Changing an antibody Fv against sporulation protein YqfC

The starting design was an antibody Fv set against the strands of sporulation protein YqfC from a Syntrophomonadaceae bacterium, or possibly one domain of that protein. Each effect below rests on a computer model's assessment of the interface, so structures and outcomes alike were computed, not measured.

Target: MPRNPGDKIEKLMGDMLDLPKDLVLELPRLIIIGNKELYLQNHKGIIDYSHELIRINLVRGYLEVQGESLQIRTIIPDEITIAGKISGVKFIE

Starting design: VH: QVQLQESGPGLVKPSETLSLTCSVSGGSINSNVWTWIRQPPGKGLEWVGYIISGRHTNYNPSLKSRITISVAPSKNHFSLELTSMTAADTAVYYCARGPDSSPFSFAYWGQGTLVTVSS VL: DIVMTQSPVSLPVTPGEPASISCNSSQSLLGFDDDNLLDWYLQKPGQSPKLMIYLASNRAFGVPDRFSGSGSGTDFTLKISRVEAEDVGVYYCMQEIDHPLTFGPGTRVDIK

Co-folded model of the target and the binder:
């Protein structure tokens, strides 16, 4: 399947998924489906959680998710899932 | 697997501070959601609050600024402090946790500890 | 705060018969990922609550298949297809969509 244009990191990670060595890279991997669901891999834990603002620690800086009715749906060691009406996503260093 | 156990005094005088500890095994206190829930004798369940990732807290507004929930990472414990205790705070206090895939569906509970407020 | 209500308040049952418990919320519990954020607990006499059903319809680990949950939005039902003596206790629903997390007032299930 072709990947979205302009996502050079996702292409590199896609090619590297056939090679287990790529799993040692600790880059955050962010997937957003519409404005409703967000999946973050390789996070360093939650800093703040409200239904309007979620902050998630990263290897460098943090991710800020803004919206309405935000819920953390899963917390597993390397992945957080958020659902809600997402209005903004920012990487902050 | 994950096991939780509450400890603390069973009797607290009015206006004093309750301090409870939940001992955790089978998981790191610095990750996931760790929750306090209470139940007055013969009554229903009331969510007190939680601490998430050992850092961020959410508290029941009905208890407002009387609550502090914190962690002691070296002992893998989390704690509840509730100030200005009254008879309305007499309850069984539970610590609880959900599985990773549904962190607010509380699958793991301590045995509960009764706290009585009496003069 | 989301107000949770349950009916009936008390439900006397005969072993082997079906039972049905209702839970109603003052606001929709349907999340943006189409899950209903509603859980069911059983508290047997003298015990801690035990998670029975999570996200409206999923049986928790070790829960017998005679227990089922259904519903969406504001109206939810827990059903026991054939009640057993061990099913006695108080059943609570809880919403996890908004803070504060709130429980229903409970439904007491007893053997007649």
């Amino acid at each position: 399947m072709p990947r979205n244009p302009g996502d050079k990191i996702e292409k590199l990670m896609g090619d590297m998924l056939d090679l287990p060595k790529d799993l040692v890279l600790e880059l955050p991997r962010l997937i957003i489906i519409g404005n409703k669901e967000l999946y973050l891999q390789n996070h360093k834990g939650i800093i703040d959680y409200s239904h309007e603002l979620i902050r998630i620690n990263l290897v460098r800086g943090y991710l800020e998710v803004q919206g309405e009715s935000l819920q953390i749906r899963t917390i597993i060691p390397d992945e957080i899932t958020i659902a809600g009406k997402i209005s903004g996503v920012k990487f902050i260093e | 697997q994950v096991q939780l156990q509450e400890s603390g005094p069973g009797l607290v005088k009015p206006s004093e501070t309750l301090s409870l500890t939940c001992s955790v095994s089978g998981g790191s206190i610095n990750s996931n959601v760790w929750t306090w829930i209470r139940q007055p004798p013969g009554k229903g369940l009331e969510w007190v609050g939680y601490i998430i990732s050992g850092r961020h807290t959410n508290y029941n507004p009905s208890l407002k600024s009387r609550i502090t929930i914190s962690v002691a990472p070296s002992k893998n414990h989390f704690s509840l402090e509730l100030t200005s205790m009254t008879a309305a705070d007499t309850a069984v206090y539970y610590c609880a946790r959900g599985p990773d895939s549904s962190p607010f569906s509380f699958a793991y509970w301590g045995q509960g500890t009764l706290v009585t407020v009496s003069s | 705060d989301i107000v949770m209500t349950q009916s009936p308040v008390s439900l006397p049952v005969t072993p082997g018969e079906p039972a049905s418990i209702s839970c109603n919320s003052s606001q929709s519990l349907l999340g943006f990922d189409d899950d209903n954020l509603l859980d069911w607990y059983l508290q047997k006499p003298g015990q801690s609550p035990k998670l029975m059903i999570y996200l409206a319809s999923n049986r928790a680990f070790g829960v017998p298949d005679r227990f089922s949950g259904s519903g969406s939005g504001t109206d939810f039902t827990l059903k026991i297809s054939r009640v057993e003596a061990e099913d006695v206790g108080v059943y609570y629903c809880m919403q996890e969509i908004d803070h504060p997390l709130t429980f229903g007032p409970g439904t007491r299930v007893d053997i007649k």

HC and LC mark the binder's heavy and light chains, each numbered sequentially, and unmarked residues belong to the target. CDR-H2 lay along Ile46 to Tyr49, CDR-H3 covered Arg73 to Ile76 and reached Tyr49, and CDR-L3 met Tyr49, His51 and Gln71. In CDR-L1, LC Asp33 and LC Asp35 formed salt bridges with Arg73. Each step was compared with the parent sequence, the best design up to then.

Step 1. The changes were HC P103A, LC F32Y and LC D35E. HC Pro103 had rested on Arg73, Thr74 and Ile75, LC Phe32 on Lys36, Ser69, Gly84 and Lys85, and LC Asp35 had paired with Arg73. The set was computed to be favorable and became the parent sequence. HC Ala103 made a backbone-to-backbone hydrogen bond with Arg73, plausibly because alanine has the amide hydrogen that proline lacks. LC Tyr32 kept all but the Ser69 contact, while LC Glu35 only grazed Arg73. The new bond may have helped, although backbone bonds to Ile75 and Gln71 were lost.

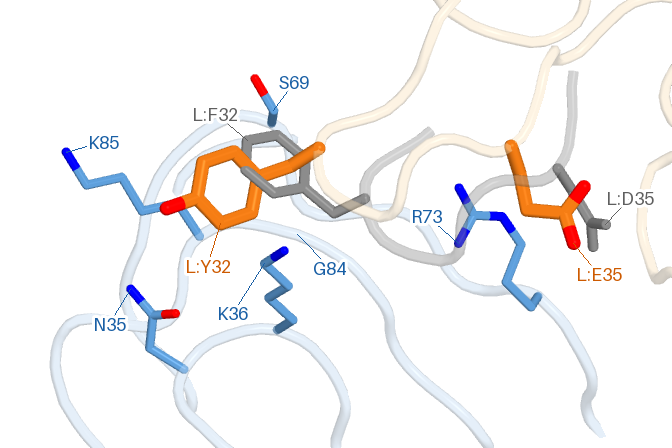
LC F32Y and LC D35E near Lys36, Arg73, Gly84 and Lys85, with old side chains gray, new ones orange and target residues blue. Only one of the repeated predictions is pictured each time, with dashes for its possible hydrogen bonds; the text goes by what most predictions agree on, which may be fewer bonds.

Step 2. HC N32Y and LC G31A replaced an asparagine that brushed Ile75 and Ile76 and a glycine that brushed Arg73. The pair was predicted to improve binding and was carried forward. HC Tyr32 lay against Ile76 and Pro77, whereas LC Ala31 remained at the margin. An aromatic ring covering these nonpolar side chains was the likelier source of the gain, though it was not tested alone.

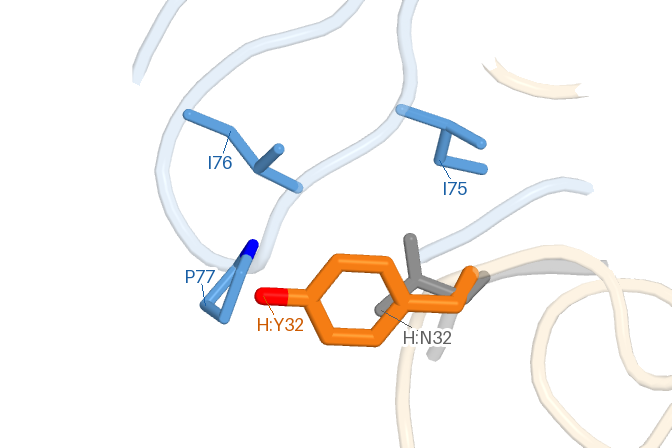
HC N32Y beside Ile75, Ile76 and Pro77.

Step 3. HC S102N altered a serine in light contact with Arg73 and Thr74, and LC D98T an aspartate hydrogen-bonded to His51. The calculation strongly disfavored the pair, and the parent sequence stayed. The variant could not be placed reliably on the target. Losing the His51 bond or crowding CDR-H3 were possible causes.

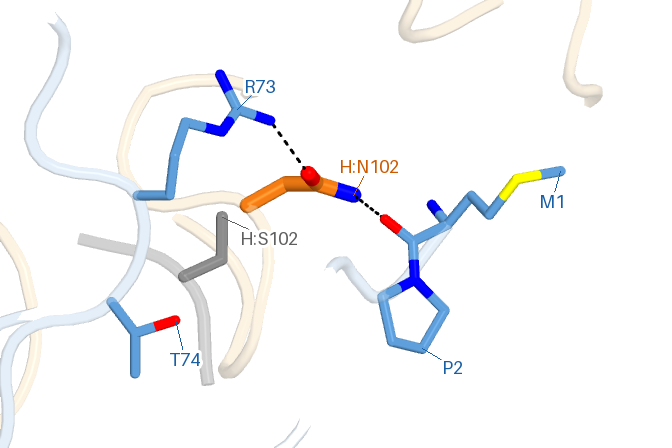
HC S102N near Arg73 and Thr74.

Step 4. HC S101N came with LC L101F. The serine had skimmed Met1, Arg73 and Thr74, and the leucine had no lasting target contact. This was a better predicted binder and became the parent sequence. HC Asn101 stayed peripheral and LC Phe101 did not engage the target, but LC Glu35 now leaned on Arg73 in place of LC Leu37. The contacts did not explain the gain; an indirect effect on the loops was possible.

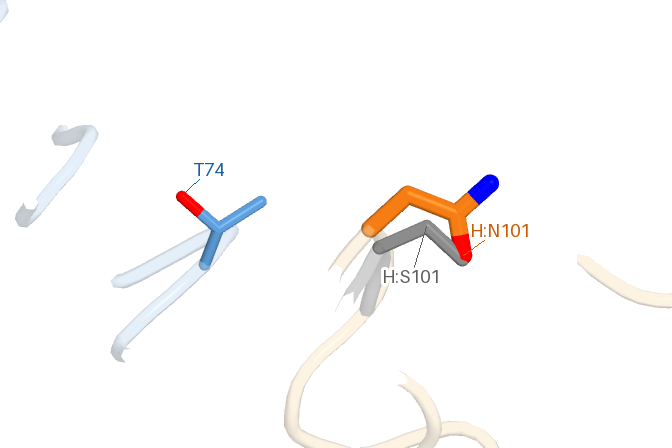
HC S101N beside Thr74.

Step 5. HC I52L and LC I97F changed an isoleucine resting on Ile46 and another at the fringe of His51 and Gln71. Together they were predicted to impair binding and were dropped. HC Leu52 reached Ile75 as well as Ile46, and LC Phe97 made a backbone hydrogen bond to Gln71. However, HC His56 left Asp48 and LC Glu35 slipped from Arg73, suggesting that the new shapes disturbed the fit elsewhere.

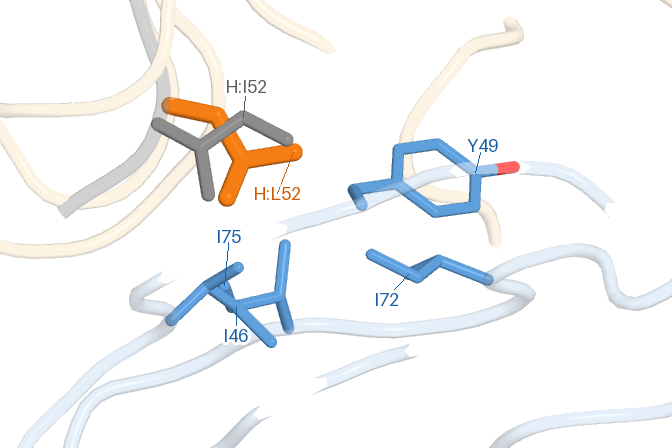
HC I52L among Ile46, Tyr49, Ile72 and Ile75.

Step 6. HC I52L, at the Ile46 contact, was now paired with HC N30D, at a position with no stable target contact. The result was a poorer predicted binder and was set aside. HC Asp30 stayed clear, and HC Leu52 touched Ile46, Tyr49, Ile72 and Ile75. Yet HC Ser53 lost its hydrogen bond to the Ile46 backbone, and HC Arg55 left Ile47. Leucine branches farther from the backbone than isoleucine and may have gained its contacts at its neighbors' expense.

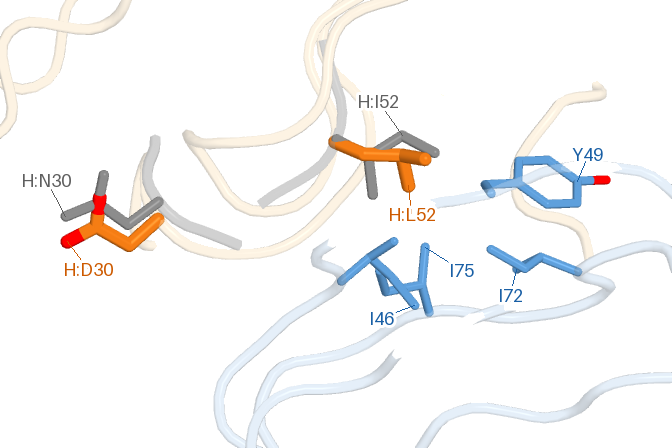
HC I52L and HC N30D, with Ile46, Tyr49, Ile72 and Ile75.

Step 7. HC Y32A replaced the ring on Ile76 and Pro77, and LC D33Y replaced an aspartate that bridged to Arg73 but sat near the like-charged Glu37. The combination was computed to be highly unfavorable and was not kept. HC Ala32 only brushed Ile75. LC Tyr33 lay against Gln71, Arg73 and Ala83, and LC Glu35 took over the salt bridge. Since Arg73 still had an acidic partner, uncovering Ile76 and Pro77 may have been the larger cost.

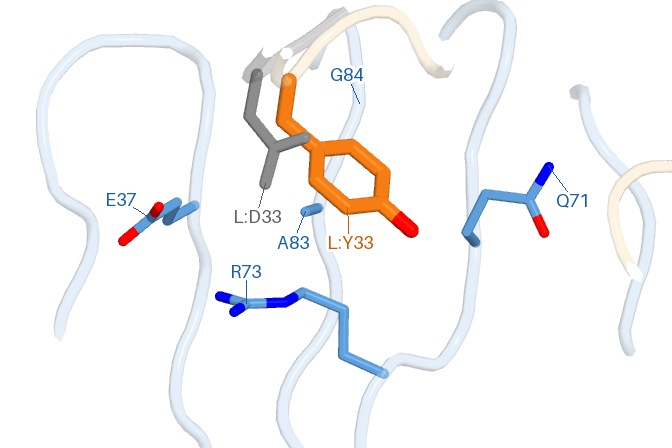
LC D33Y near Glu37, Gln71, Arg73 and Ala83.

Step 8. HC S102R and LC D98L revisited the serine bordering Arg73 and Thr74 and the aspartate bonded to His51. The calculation disfavored them, leaving the parent sequence in place. HC Arg102 hydrogen-bonded to the Arg73 backbone but brought two positive charges together. LC Leu98 touched His51, though its side chain could not hydrogen-bond. Repulsion or the missing polar bond could each have outweighed the added contacts.

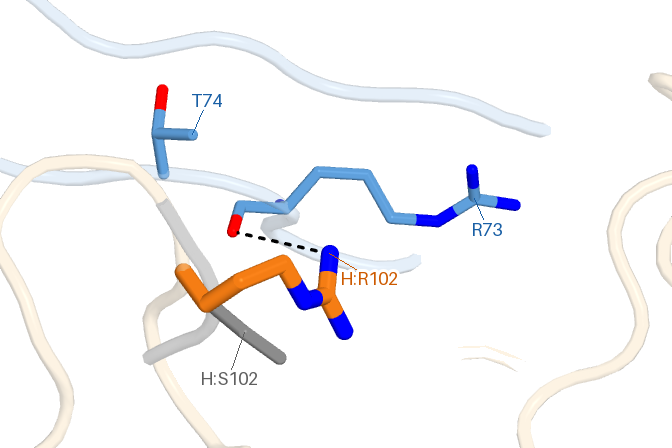
HC S102R beside Arg73 and Thr74.

Step 9. This step combined HC N101H, HC F104L and LC Y32S. HC Asn101 had skirted Arg73 and Thr74, HC Phe104 had lain on Tyr49 and Ile72, and LC Tyr32 on Lys36, Gly84 and Lys85. Binding was predicted to be greatly impaired, and the changes were discarded. No dependable binding arrangement emerged, perhaps because two aromatic contacts were removed at once.

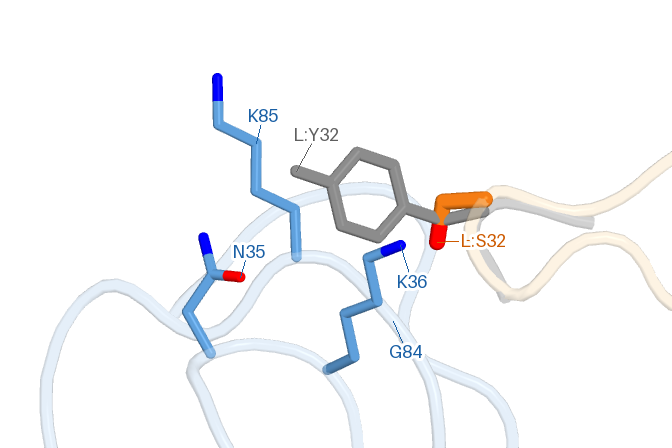
LC Y32S laid onto the parent's pose, near Asn35, Lys36, Gly84 and Lys85.

Step 10. HC Y32F, HC S53Q and LC D33E changed, respectively, the ring on Ile76 and Pro77, the serine nestled against Gly45 and bonded to the Ile46 backbone, and the aspartate paired with Arg73. The variant was a much poorer predicted binder and was dropped. HC Phe32 preserved the ring contacts. HC Gln53 kept the hydrogen bond but leaned on Ile75, HC Arg55 left Ile47, and LC Glu33 lost the salt bridge and merely grazed Lys36. Side-chain length seemed to matter even where the polar character was retained.

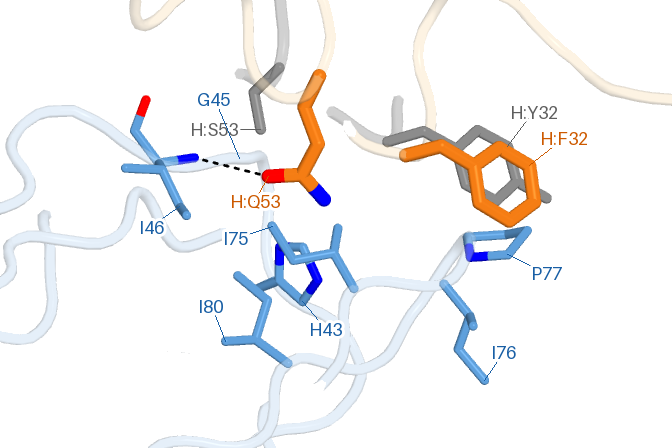
HC S53Q and HC Y32F near Gly45, Ile46, Ile75, Ile76 and Pro77.

Step 11. HC I52L, again at Ile46, was joined by HC F106P and HC A107G, two CDR-H3 positions without persistent target contacts. The calculation heavily disfavored the set, which was not retained. HC Leu52 touched Ile46, Tyr49 and Ile75, and the other two stayed off the target. The penalty exceeded those of the earlier leucine variants, so proline and glycine may have unsettled the base of CDR-H3.

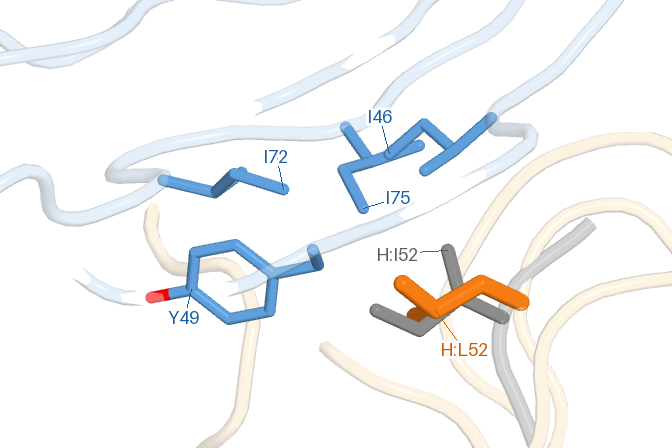
HC I52L with Ile46, Tyr49, Ile72 and Ile75.

Step 12. HC V33I enlarged a valine just within reach of Ile75, and LC Y32K replaced the ring on Lys36, Gly84 and Lys85. The pair was computed to be very unfavorable, so the parent sequence stood. The model gave no trustworthy placement. Trading a flat ring for a positive charge beside two target lysines was a plausible cause.

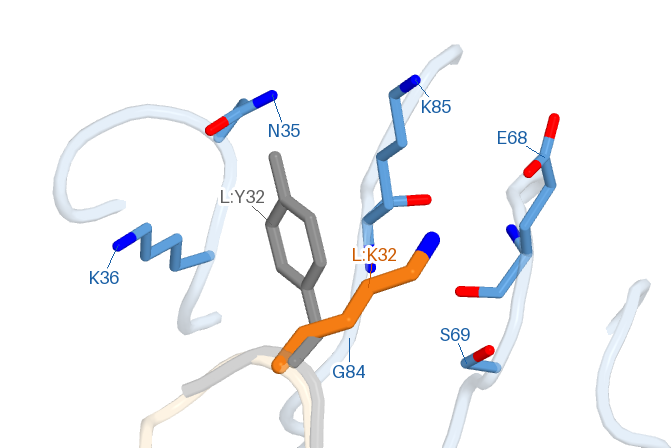
LC Y32K laid onto the parent's pose, near Lys36, Glu68, Gly84 and Lys85.

Step 13. The changes were HC Y32G, HC D100Q and LC D33Y. HC Tyr32 had covered Ile76 and Pro77, HC Asp100 had touched Ile76, and LC Asp33 had bridged to Arg73. They were predicted to impair binding severely and were abandoned. The variant's position on the target was uncertain, possibly because both residues contacting Ile76 changed along with the salt bridge.

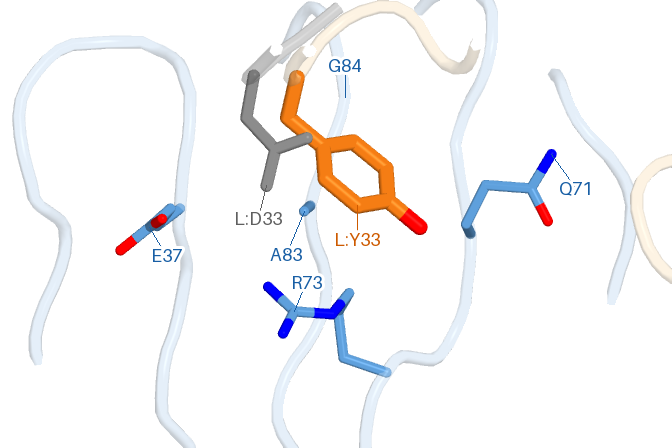
LC D33Y with Glu37, Gln71, Arg73 and Ala83.

Step 14. HC Y32G, at Ile76 and Pro77, was tried with HC R55S, whose arginine had lain along Ile47. This made a far poorer predicted binder, which was not kept. HC Gly32 scarcely reached Ile75. HC Ser55 bonded to the Ile46 backbone, while HC Ser53 lost that bond and its contacts with Gly45 and Ile46. A substitute hydrogen bond apparently could not repay the loss of two large side chains.

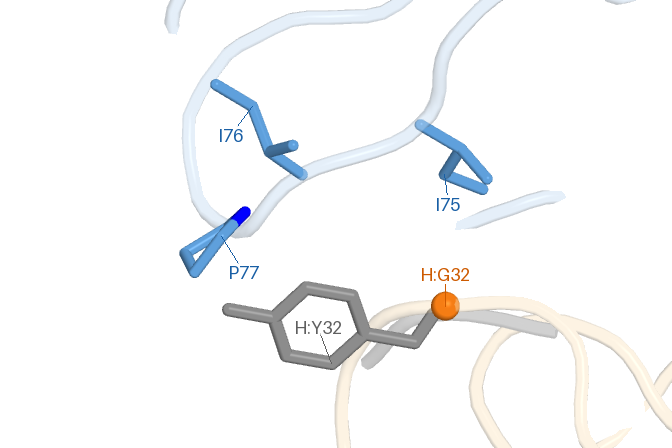
HC Y32G beside Ile75, Ile76 and Pro77.

Step 15. LC Y32T and LC E35T replaced the ring on Lys36, Gly84 and Lys85 and the glutamate against Arg73. The calculation strongly disfavored them, and the parent sequence remained. Both threonines made only glancing contact, probably being too short. HC Ser53 also lost Ile46 and HC Phe104 lost Ile72, suggesting that CDR-L1 helped to seat the heavy chain.

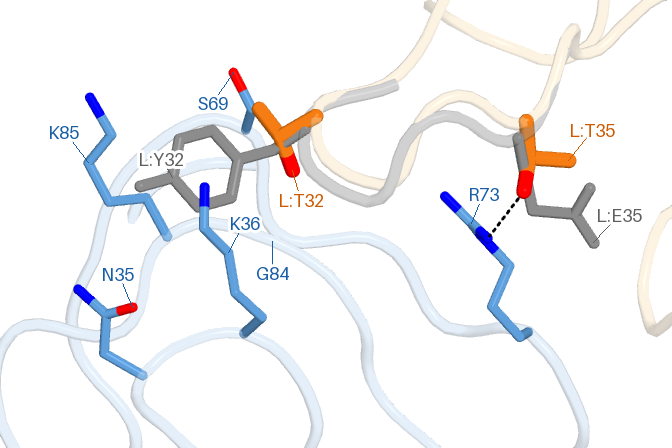
LC Y32T and LC E35T near Lys36, Arg73, Gly84 and Lys85.

Step 16. HC D100F, LC Y32L and LC I97V altered the aspartate on Ile76, the ring on Lys36, Gly84 and Lys85, and the isoleucine skimming His51 and Gln71. The set was computed to be markedly unfavorable and was discarded. With no reliable model of the complex, the cause stayed open. Leucine may have been a poor stand-in for a flat ring, or phenylalanine too bulky beside Ile76.

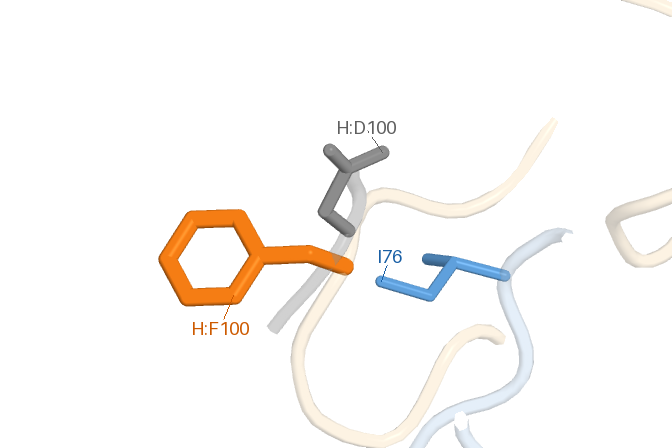
HC D100F laid onto the parent's pose, beside Ile76.

Step 17. HC S53R replaced the serine at Gly45 and Ile46, and LC Y32E the tyrosine at Lys36, Gly84 and Lys85. A large impairment of binding was predicted, and neither change was kept. The complex could not be modelled with confidence. Glutamate might have been expected to suit the lysines, but it removed the ring, and arginine may have been too large for the serine's place.

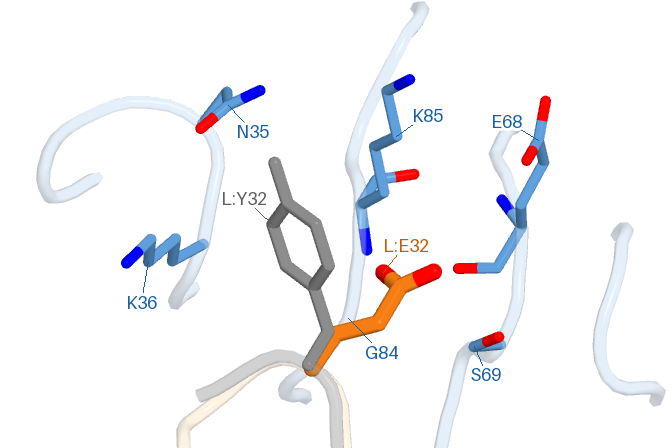
LC Y32E laid onto the parent's pose, near Lys36, Glu68, Gly84 and Lys85.

Step 18. HC F104G removed the side chain on Tyr49 and Ile72, while LC Y32F restored the original residue at Lys36, Gly84 and Lys85. The variant was a much poorer predicted binder and was dropped. LC Phe32 kept all three contacts, but HC Gly104 held none, and interactions with Ile46, Asp48 and Ile76 were lost elsewhere. This pointed to the missing HC Phe104 ring as the more likely cause.

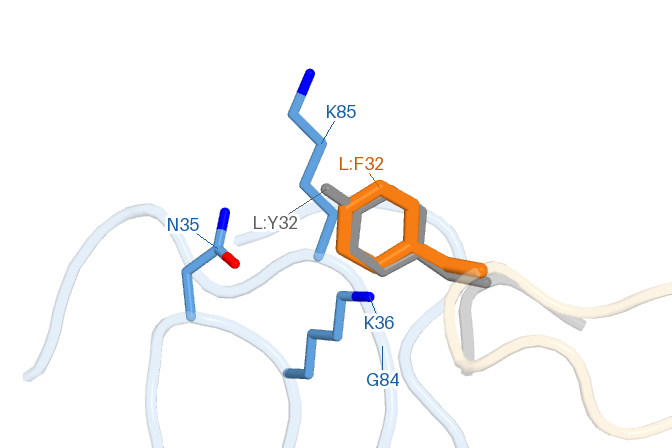
LC Y32F near Asn35, Lys36, Gly84 and Lys85.

The best design was the one from step 4, a far better predicted binder than the start, with a confidently modelled interface. It carried HC N32Y, S101N and P103A, and LC G31A, F32Y, D35E and L101F.

Final design: VH: QVQLQESGPGLVKPSETLSLTCSVSGGSINSYVWTWIRQPPGKGLEWVGYIISGRHTNYNPSLKSRITISVAPSKNHFSLELTSMTAADTAVYYCARGPDNSAFSFAYWGQGTLVTVSS VL: DIVMTQSPVSLPVTPGEPASISCNSSQSLLAYDDENLLDWYLQKPGQSPKLMIYLASNRAFGVPDRFSGSGSGTDFTLKISRVEAEDVGVYYCMQEIDHPFTFGPGTRVDIK

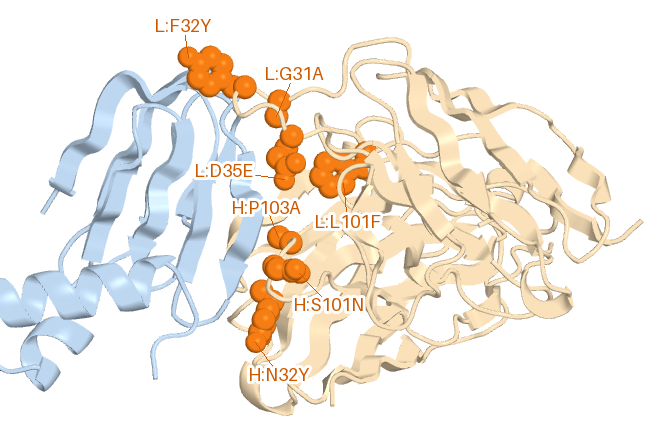
The whole final complex, with the target pale blue, the binder pale orange and side chains that differ from the start as orange spheres.

Because every step combined changes, preferences at single positions were inferred. The predictions favored three aromatic anchors: HC Tyr32 on Ile76 and Pro77, HC Phe104 on Tyr49 and Ile72, and LC Tyr32 on Lys36, Gly84 and Lys85. Around Arg73 they favored HC Ala103 with its backbone bond, a small HC Ser102, and the acidic LC Asp33 and LC Glu35. Along Gly45 to Tyr49, the favored design kept the branched HC Ile52, a short hydrogen-bonding HC Ser53, and the larger HC Arg55 and HC His56. It also kept HC Asp100 against Ile76 and LC Asp98 bonded to His51.

The predictions argued against replacing the rings with small, aliphatic or charged side chains, adding positive charge near Arg73 or the two lysines, lengthening HC Ser53, and putting proline and glycine at the base of CDR-H3. They also disfavored every variant with leucine at HC 52, even though it touched more of the target.